Engineer: The target is a nucleotidyltransferase from Methanosarcina: MSDREAGDYIEDILNAMLDIEEFTAEYSYDRFINDRKTQYAVIRAIEIIGEASKNVPAKIREKYRHIPWRDMATMRDRLIHGYFGVDPIIVWDTIKQDIPPLIPMFRSILAEME

The starting nanobody, numbered sequentially along its chain, is: QVQLVESGGGLVQAGDSLTLSCAASGRYASYYPMGWFRQHPGKEREFVASIRNLLGITYYADSVKGRFTISRDDVKNMVYLQMNSLKPEDTAVYYCAAVRPGRNVQTASDYDYWGQGTQVTVSS

Predicted structure:
């Protein structure tokens, strides 16, 4: 796969993470748990991250071993499928604690591919 | 309603390695960030390492960075602390702990569930 095609998947991941930040900008936890539309949008963004992560070539994944590629690829299923009741605090914790540290890493990967 | 059971403590010599294990059970246990803390005689519990559940992001106290490795087995619901190059200063009771989502993973007072502790003694 060409570097340009791999870059498309990396960009899809980054944009989905940035969408999560935009969708939940200035939200409190209380606002988030009462906004089902935003919860669904966040879940869709997580799906995009997972699918794009599966398509990143092994060559790129091996070059950037510090990225949790496998966990990103399975995140939606582990997060949403394990949602055995309605507990949006777990989704909230993920988007506020797990996703933000990845954004600068993905910006760096894209910059190196240009 | 999370139950935590530590194992693997013991007496070792300086420079040795030791692996601590923590078995977690209970509702939502697989979603809780988990950590290791230690308590030296006469002192407060201090942060050692923590690991987030989903993406496995890890945090380490400066005093153990490069020597200790925290890891997680989601299938077995286990958290491990690999301790290499042990020093007498590492002698302490080590506690496994779990924190509800949305809390600080490096601050002892934020942790909701604690194990009984396991003694690690490093002789010179």
């Amino acid at each position: 796969m060409s570097d340009r095609e791999a870059g498309d998947y990396i960009e899809d991941i980054l944009n989905a993470m940035l969408d999560i930040e935009e969708f939940t900008a200035e939200y409190s936890y209380d606002r988030f748990i009462n906004d089902r539309k935003t919860q669904y949008a966040v879940i869709r963004a997580i799906e995009i991250i997972g699918e794009a992560s599966k398509n990143v070539p092994a060559k790129i994944r091996e070059k950037y071993r510090h990225i949790p590629w496998r966990d990103m690829a399975t995140m939606r299923d582990r997060l949403i499928h394990g949602y055995f009741g309605v507990d949006p605090i777990i989704v909230w914790d993920t988007i506020k604690q797990d996703i933000p540290p990845l954004i600068p890493m993905f910006r760096s990967i894209l910059a190196e591919m240009e | 309603q999370v139950q935590l059971v530590e194992s693997g403590g013991g007496l070792v010599q300086a420079g040795d390695s030791l692996t601590l294990s923590c078995a977690a059970s209970g509702r939502y246990a697989s979603y809780y960030p988990m950590g290791w803390f230690r308590q030296h005689p006469g002192k407060e519990r201090e942060f050692v390492a923590s690991i987030r559940n989903l993406l496995g992001i890890t945090y380490y106290a400066d005093s153990v960075k490069g020597r200790f490795t925290i890891s997680r087995d989601d299938v077995k619901n286990m958290v491990y602390l690999q301790m290499n190059s042990l020093k007498p200063e590492d002698t302490a009771v080590y506690y496994c702990a779990a924190v509800r989502p949305g809390r600080n993973v490096q601050t002892a007072s934020d942790y909701d569930y604690w194990g009984q502790g396991t003694q690690v003694t490093v002789s010179s």

Analyst: All structures and outcomes here are computed predictions, with no laboratory measurement behind them.

Engineer: What does the first trial, G56->F/P101->F/G102->A, do to the binder?

Analyst: The modelled interface deteriorates sharply. In the starting design, G56 in CDR2 grazes target D71, while in CDR3, P101 rests against target D93 and G102 hydrogen-bonds to it through the backbone. The variant has no reliable placement. Replacing proline and glycines may reshape both loops, but no single mutation can be blamed.

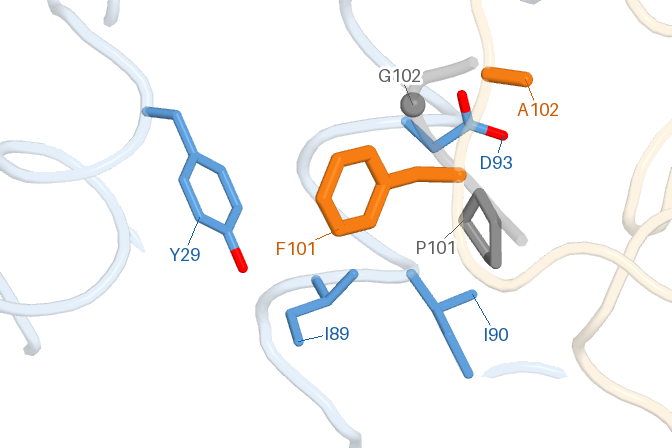
Binder P101->F/G102->A near target I89, I90 and D93, with old side chains gray, new ones orange and target residues blue. Each close-up shows one of several predicted models, with close polar atoms joined by dashes; some don't hold up in repeat predictions, and the text doesn't count them.

Engineer: What about L54->I in CDR2 with D112->A in CDR3?

Analyst: The modelled interface improves, and this becomes the working design. Like leucine, I54 packs against target M75, L79 and T94 and keeps a backbone hydrogen bond to R78, but it trades packing on R78 for I90. Its branched shape may suit this largely hydrophobic patch, though position 112, which has no lasting contact, could also contribute. Binder P101 gains target I90, binder I57 shifts from target P101 to L102, and binder Y31 loses its hydrogen bond to the target's R78 backbone.

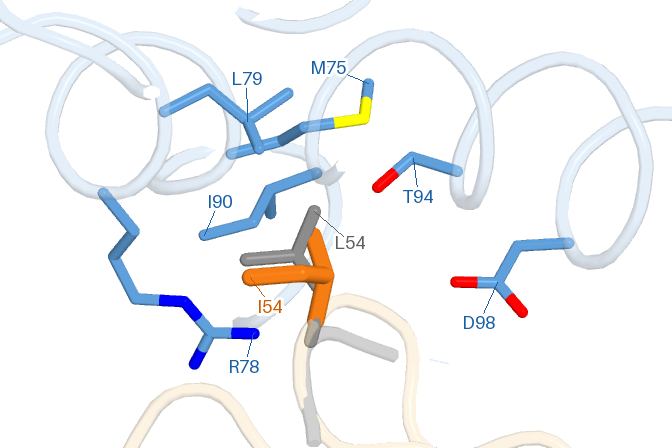
Binder L54->I among target M75, R78, L79, I90 and T94.

Engineer: And I54->V/L55->Y, both in CDR2?

Analyst: It is far less likely to bind, by the model, and no convincing complex forms. L55 normally lies against target D71, M72, M75 and D98, beside the patch I54 covers. Valine may underfill one site, or tyrosine may crowd the other.

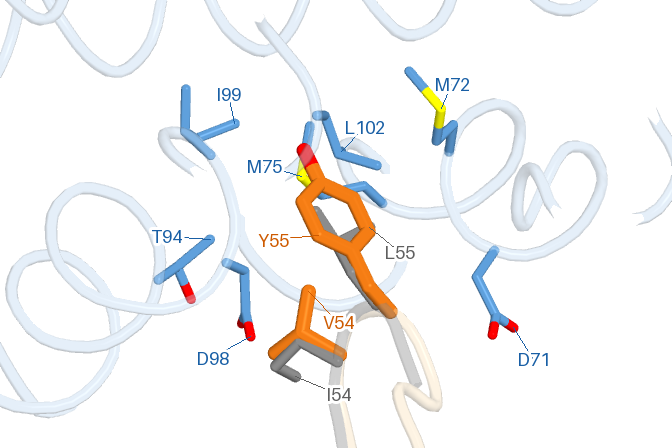
Binder I54->V/L55->Y near target D71, M72, M75, T94 and D98.

Engineer: How does P101->H/R103->L in CDR3 fare?

Analyst: The predicted effect is strongly negative. In the working design, binder P101 sits on target I90 and D93, and R103 makes a backbone hydrogen bond to target Q97. The variant's position is uncertain. Leucine could in principle keep a backbone bond, so I suspect the loss of proline's rigid ring.

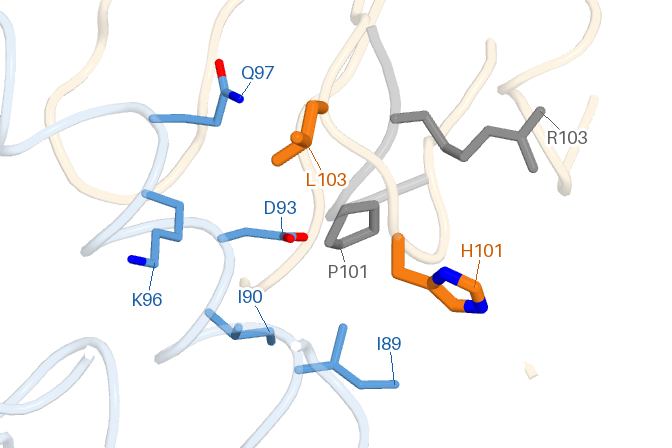
Binder P101->H/R103->L near target I90, D93 and Q97.

Engineer: What happens with R52->K in CDR2 and P101->A in CDR3?

Analyst: The modelled interaction gets much weaker, with no dependable pose. R52 forms salt bridges with target D93 and D98, hydrogen-bonds to the D93 backbone and packs against Q97. Lysine keeps the charge but lacks the broad guanidinium group that can span both acids. Alanine also removes the proline ring, so either could be responsible.

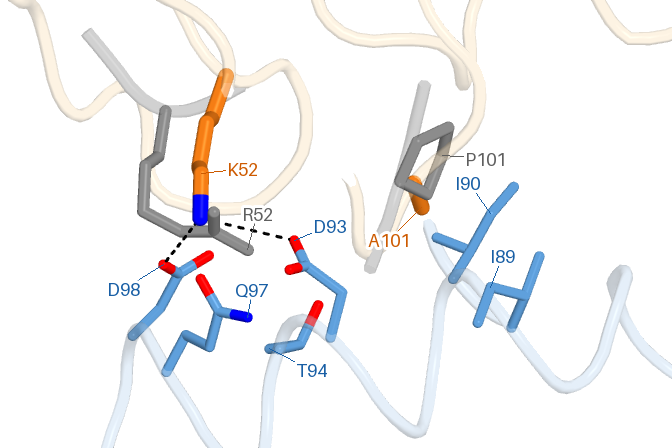
Binder R52->K/P101->A near target I90, D93, Q97 and D98.

Engineer: Next is N53->L/I54->P/R103->H, across CDR2 and CDR3.

Analyst: The modelled interface deteriorates greatly. L53 loses asparagine's backbone hydrogen bond to target R78, and H103 loses the one to Q97. P54 still covers target M75, L79 and T94 and bonds to R78, but no longer reaches I90. Binder I57 leaves target L102, and binder P101 leaves I90. Together, these losses suggest both loops sit less snugly.

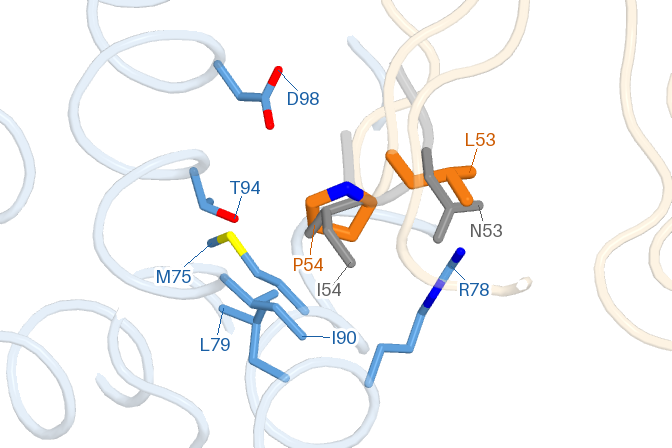
Binder N53->L/I54->P near target M75, R78, L79, I90 and T94.

Engineer: What comes of I54->K/G56->K/G102->L?

Analyst: By the model, it is much less likely to bind, and it finds no settled position. K54 would put a charge into the patch around target M75 and L79, a plausible cost. The separate effects of lysine at 56, near target D71, and leucine at 102, near D93, cannot be read from this.

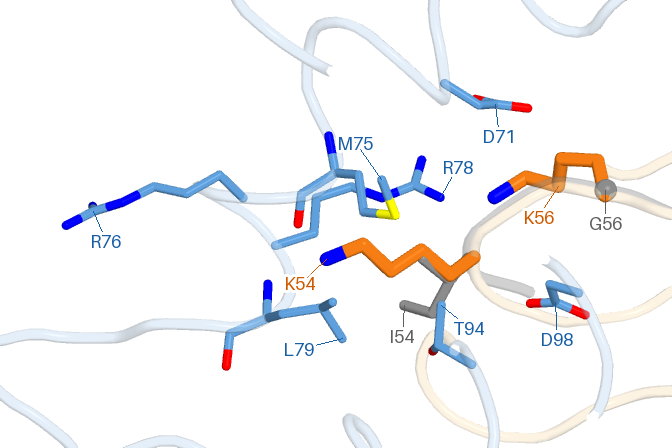
Binder I54->K/G56->K, laid onto the earlier design's pose, near target D71, M75, R78 and L79.

Engineer: And Y31->I in CDR1 with G56->D in CDR2?

Analyst: The predicted effect is negative and large, leaving no trustworthy pose. Y31 leans on target I90, which the shorter isoleucine may not reach. Aspartate at 56 would also sit near target D71, where like charges could repel.

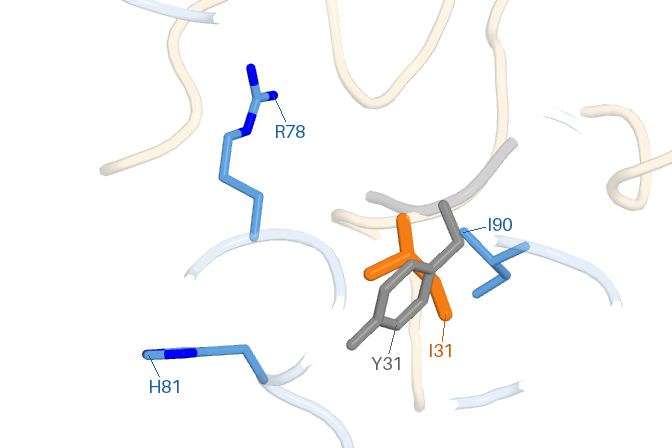
Binder Y31->I near target R78, H81 and I90.

Engineer: What does Y31->R/G102->L/T107->V do, in CDR1 and CDR3?

Analyst: The modelled interaction gets stronger, and all three mutations enter the working design. R31 keeps the packing on target I90 and adds a salt bridge to D87, in a target loop. Binder L102 retains the backbone bond to D93 while its side chain now packs against target I89, W92 and D93. Position 107 makes no lasting contact either way. The charge pair and the added hydrophobic packing are both plausible gains, and trial 7 evidently cannot be pinned on G102->L alone.

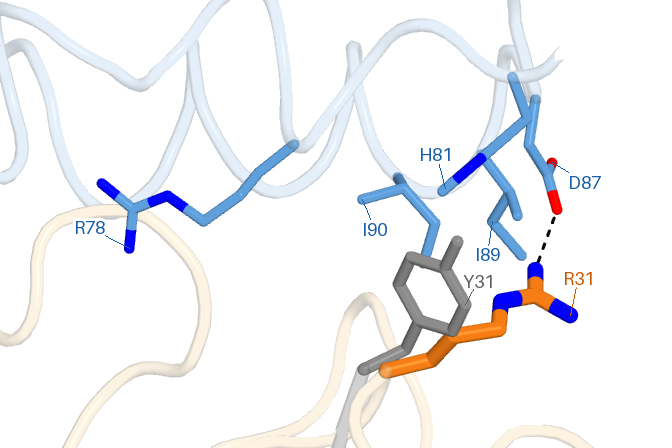
Binder Y31->R near target D87, I89 and I90.

Engineer: How about G56->Y/Y59->L/R103->Y, in CDR2 and CDR3?

Analyst: The modelled interface is essentially unchanged, so the working design stays. Y56 packs against target D71 and I54 gains packing on R78. However, L59 loses a faint contact with target Q97, Y103 only skims Q97, and framework D74 loses its salt bridge to target R78. These may cancel out. Position 56 can evidently hold an aromatic ring, so bulk there is a poor explanation for trial 1.

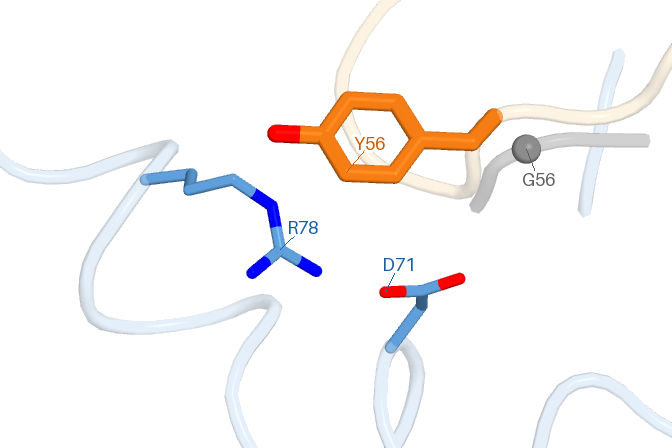
Binder G56->Y near target D71 and R78.

Engineer: And N53->Q/G56->S/R103->Y, in the same loops?

Analyst: The predicted effect is about neutral, and nothing is carried forward. Q53 makes a backbone hydrogen bond to target R78, which N53 by now only brushes. S56 hydrogen-bonds to target D71, and Y103 keeps the backbone bond to Q97. Binder L55 adds a backbone bond to target D98, and I57 touches target P101. The new bonds may merely replace bonds to water.

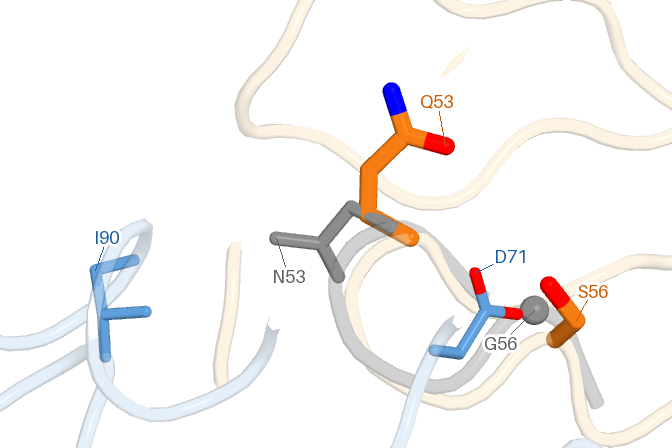
Binder N53->Q/G56->S near target D71 and I90.

Engineer: What follows from R31->T in CDR1 and R52->W in CDR2?

Analyst: The modelled interaction weakens drastically, with no credible docking. Neither new side chain is charged, so the salt bridges from R31 to target D87 and from R52 to D93 and D98 cannot form. That probably leaves these acids without partners.

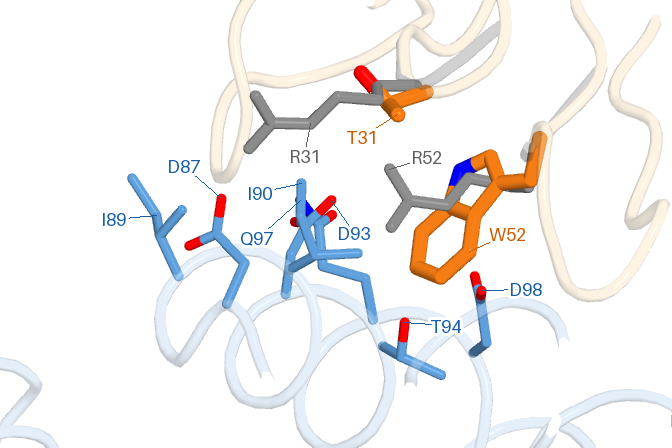
Binder R31->T/R52->W, laid onto the earlier design's pose, near target D87, D93 and D98.

Engineer: What about L55->F/Y59->H in CDR2?

Analyst: It is far less likely to bind, by the model, and its placement is unresolved. Y59 only brushes target Q97 and is replaced without net harm in trial 10, whereas L55 nestles against target M72 and M75. Together with the tyrosine in trial 3, this suggests an aromatic ring fits poorly at 55.

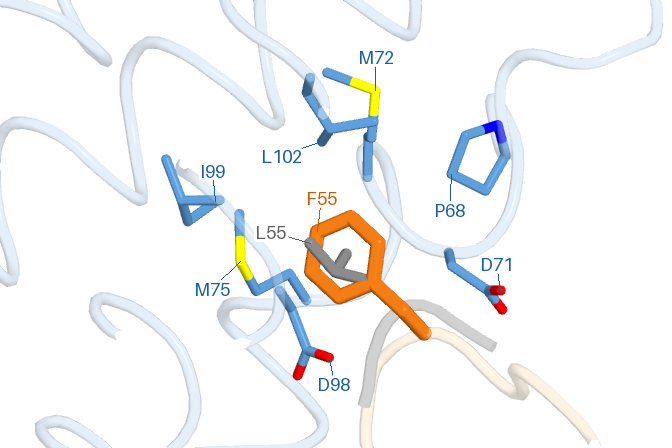
Binder L55->F near target D71, M72, M75 and D98.

Engineer: And R52->F/Y59->W, also in CDR2?

Analyst: The modelled interface deteriorates severely, and no firm pose emerges. Phenylalanine cannot pair with target D93 and D98 as arginine does. Tryptophan near Q97 may add crowding, but lysine, tryptophan and phenylalanine at 52 all accompany large predicted losses, which points to a need for arginine.

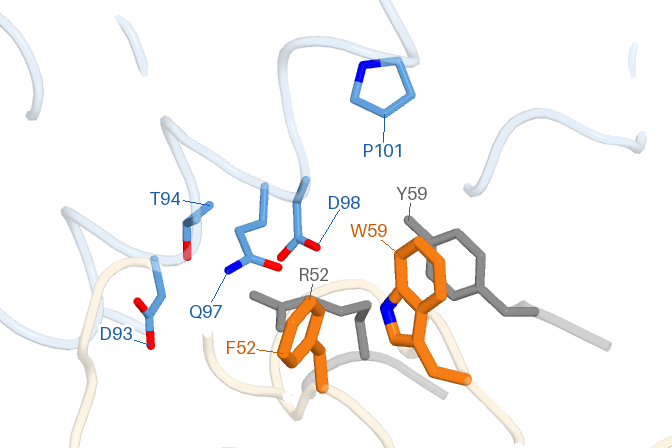
Binder R52->F/Y59->W near target D93, Q97 and D98.

Engineer: How does R31->F/I54->W/G56->K turn out, in CDR1 and CDR2?

Analyst: The predicted effect is heavily negative, without a reliable complex. F31 gives up the salt bridge to target D87, and W54 is probably too large for the space isoleucine fills among target M75, L79, I90 and T94. The role of K56, near D71, remains unclear.

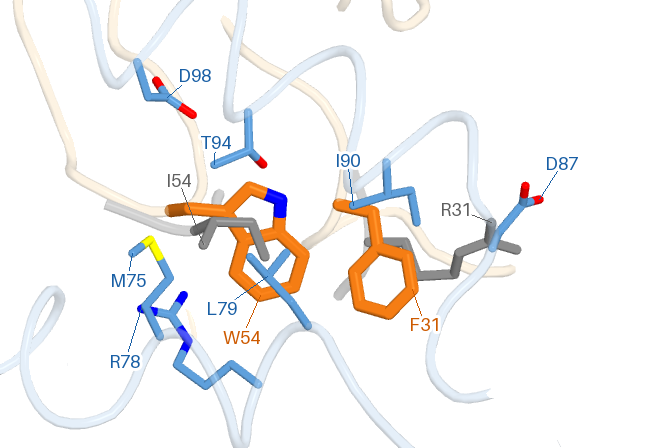
Binder R31->F/I54->W near target M75, L79, D87, I90 and T94.

Engineer: What does Y28->D in CDR1 with R100->E in CDR3 give?

Analyst: The design is more likely to bind, by the model, and both mutations join the working design. Neither position touches the target steadily, before or after, so contacts do not explain the gain. An indirect effect on loop shape is possible.

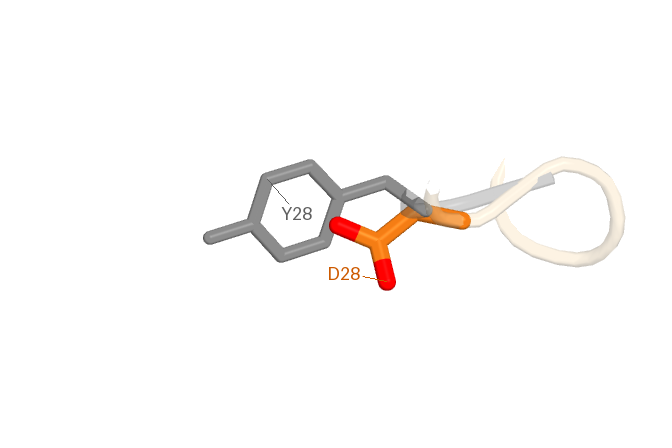
Binder Y28->D, with no target residue close enough to draw.

Engineer: And A29->F/R103->G/V105->T, in the same loops?

Analyst: The modelled interface improves, making this the working design. G103 keeps the backbone hydrogen bond to target Q97, so that bond needs no arginine side chain. Positions 29 and 105 have no lasting target contact. Binder R31 packs on target I90, as it does in trial 9, but the contacts say little about the cause.

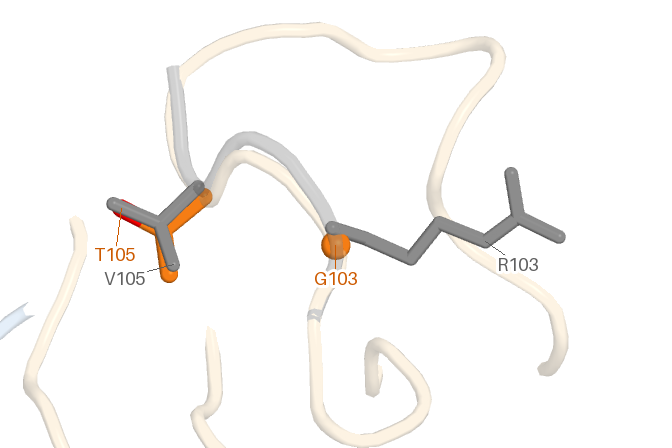
Binder R103->G/V105->T, with no target residue close enough to draw.

Engineer: Which design is best overall?

Analyst: The one from that trial, which carries Y28->D/A29->F/Y31->R/L54->I/R100->E/G102->L/R103->G/V105->T/T107->V/D112->A. Its interface is confidently predicted, and it is far more likely to bind than the start, by the model.

Its sequence is: QVQLVESGGGLVQAGDSLTLSCAASGRDFSRYPMGWFRQHPGKEREFVASIRNILGITYYADSVKGRFTISRDDVKNMVYLQMNSLKPEDTAVYYCAAVEPLGNTQVASDYAYWGQGTQVTVSS

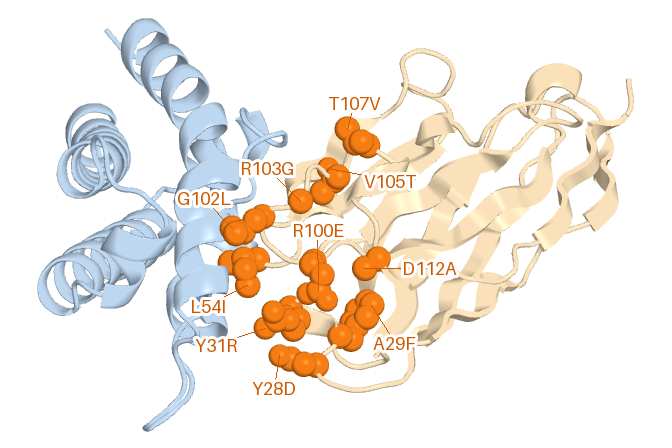
The whole final complex, with the target pale blue, the binder pale orange and side chains that differ from the start as orange spheres.

Engineer: What does this target want from a binder?

Analyst: The predictions favor aliphatic side chains on its helical face and arginines opposite its acids. In the binder's CDR2, I54 covers target M75, L79, I90 and T94, L55 covers M72 and M75, and I57 meets target D98 and L102. Binder R52 pairs with target D93 and D98, and R31 with D87. In CDR3, P101 packs against target I89, I90 and D93, and L102 against I89 and D93. Backbone hydrogen bonds run from binder 54 to target R78, from 102 to D93 and Q97, and from 103 to Q97.

The predictions argue against replacing binder R52 or P101, putting aromatics at 55, or putting charge, much more bulk, valine or proline at 54. Binder positions 56, 59 and 103 accept some variety, though extra polar contacts around the edge bring no clear predicted gain. Since every trial combines mutations, these preferences at individual positions remain inferences.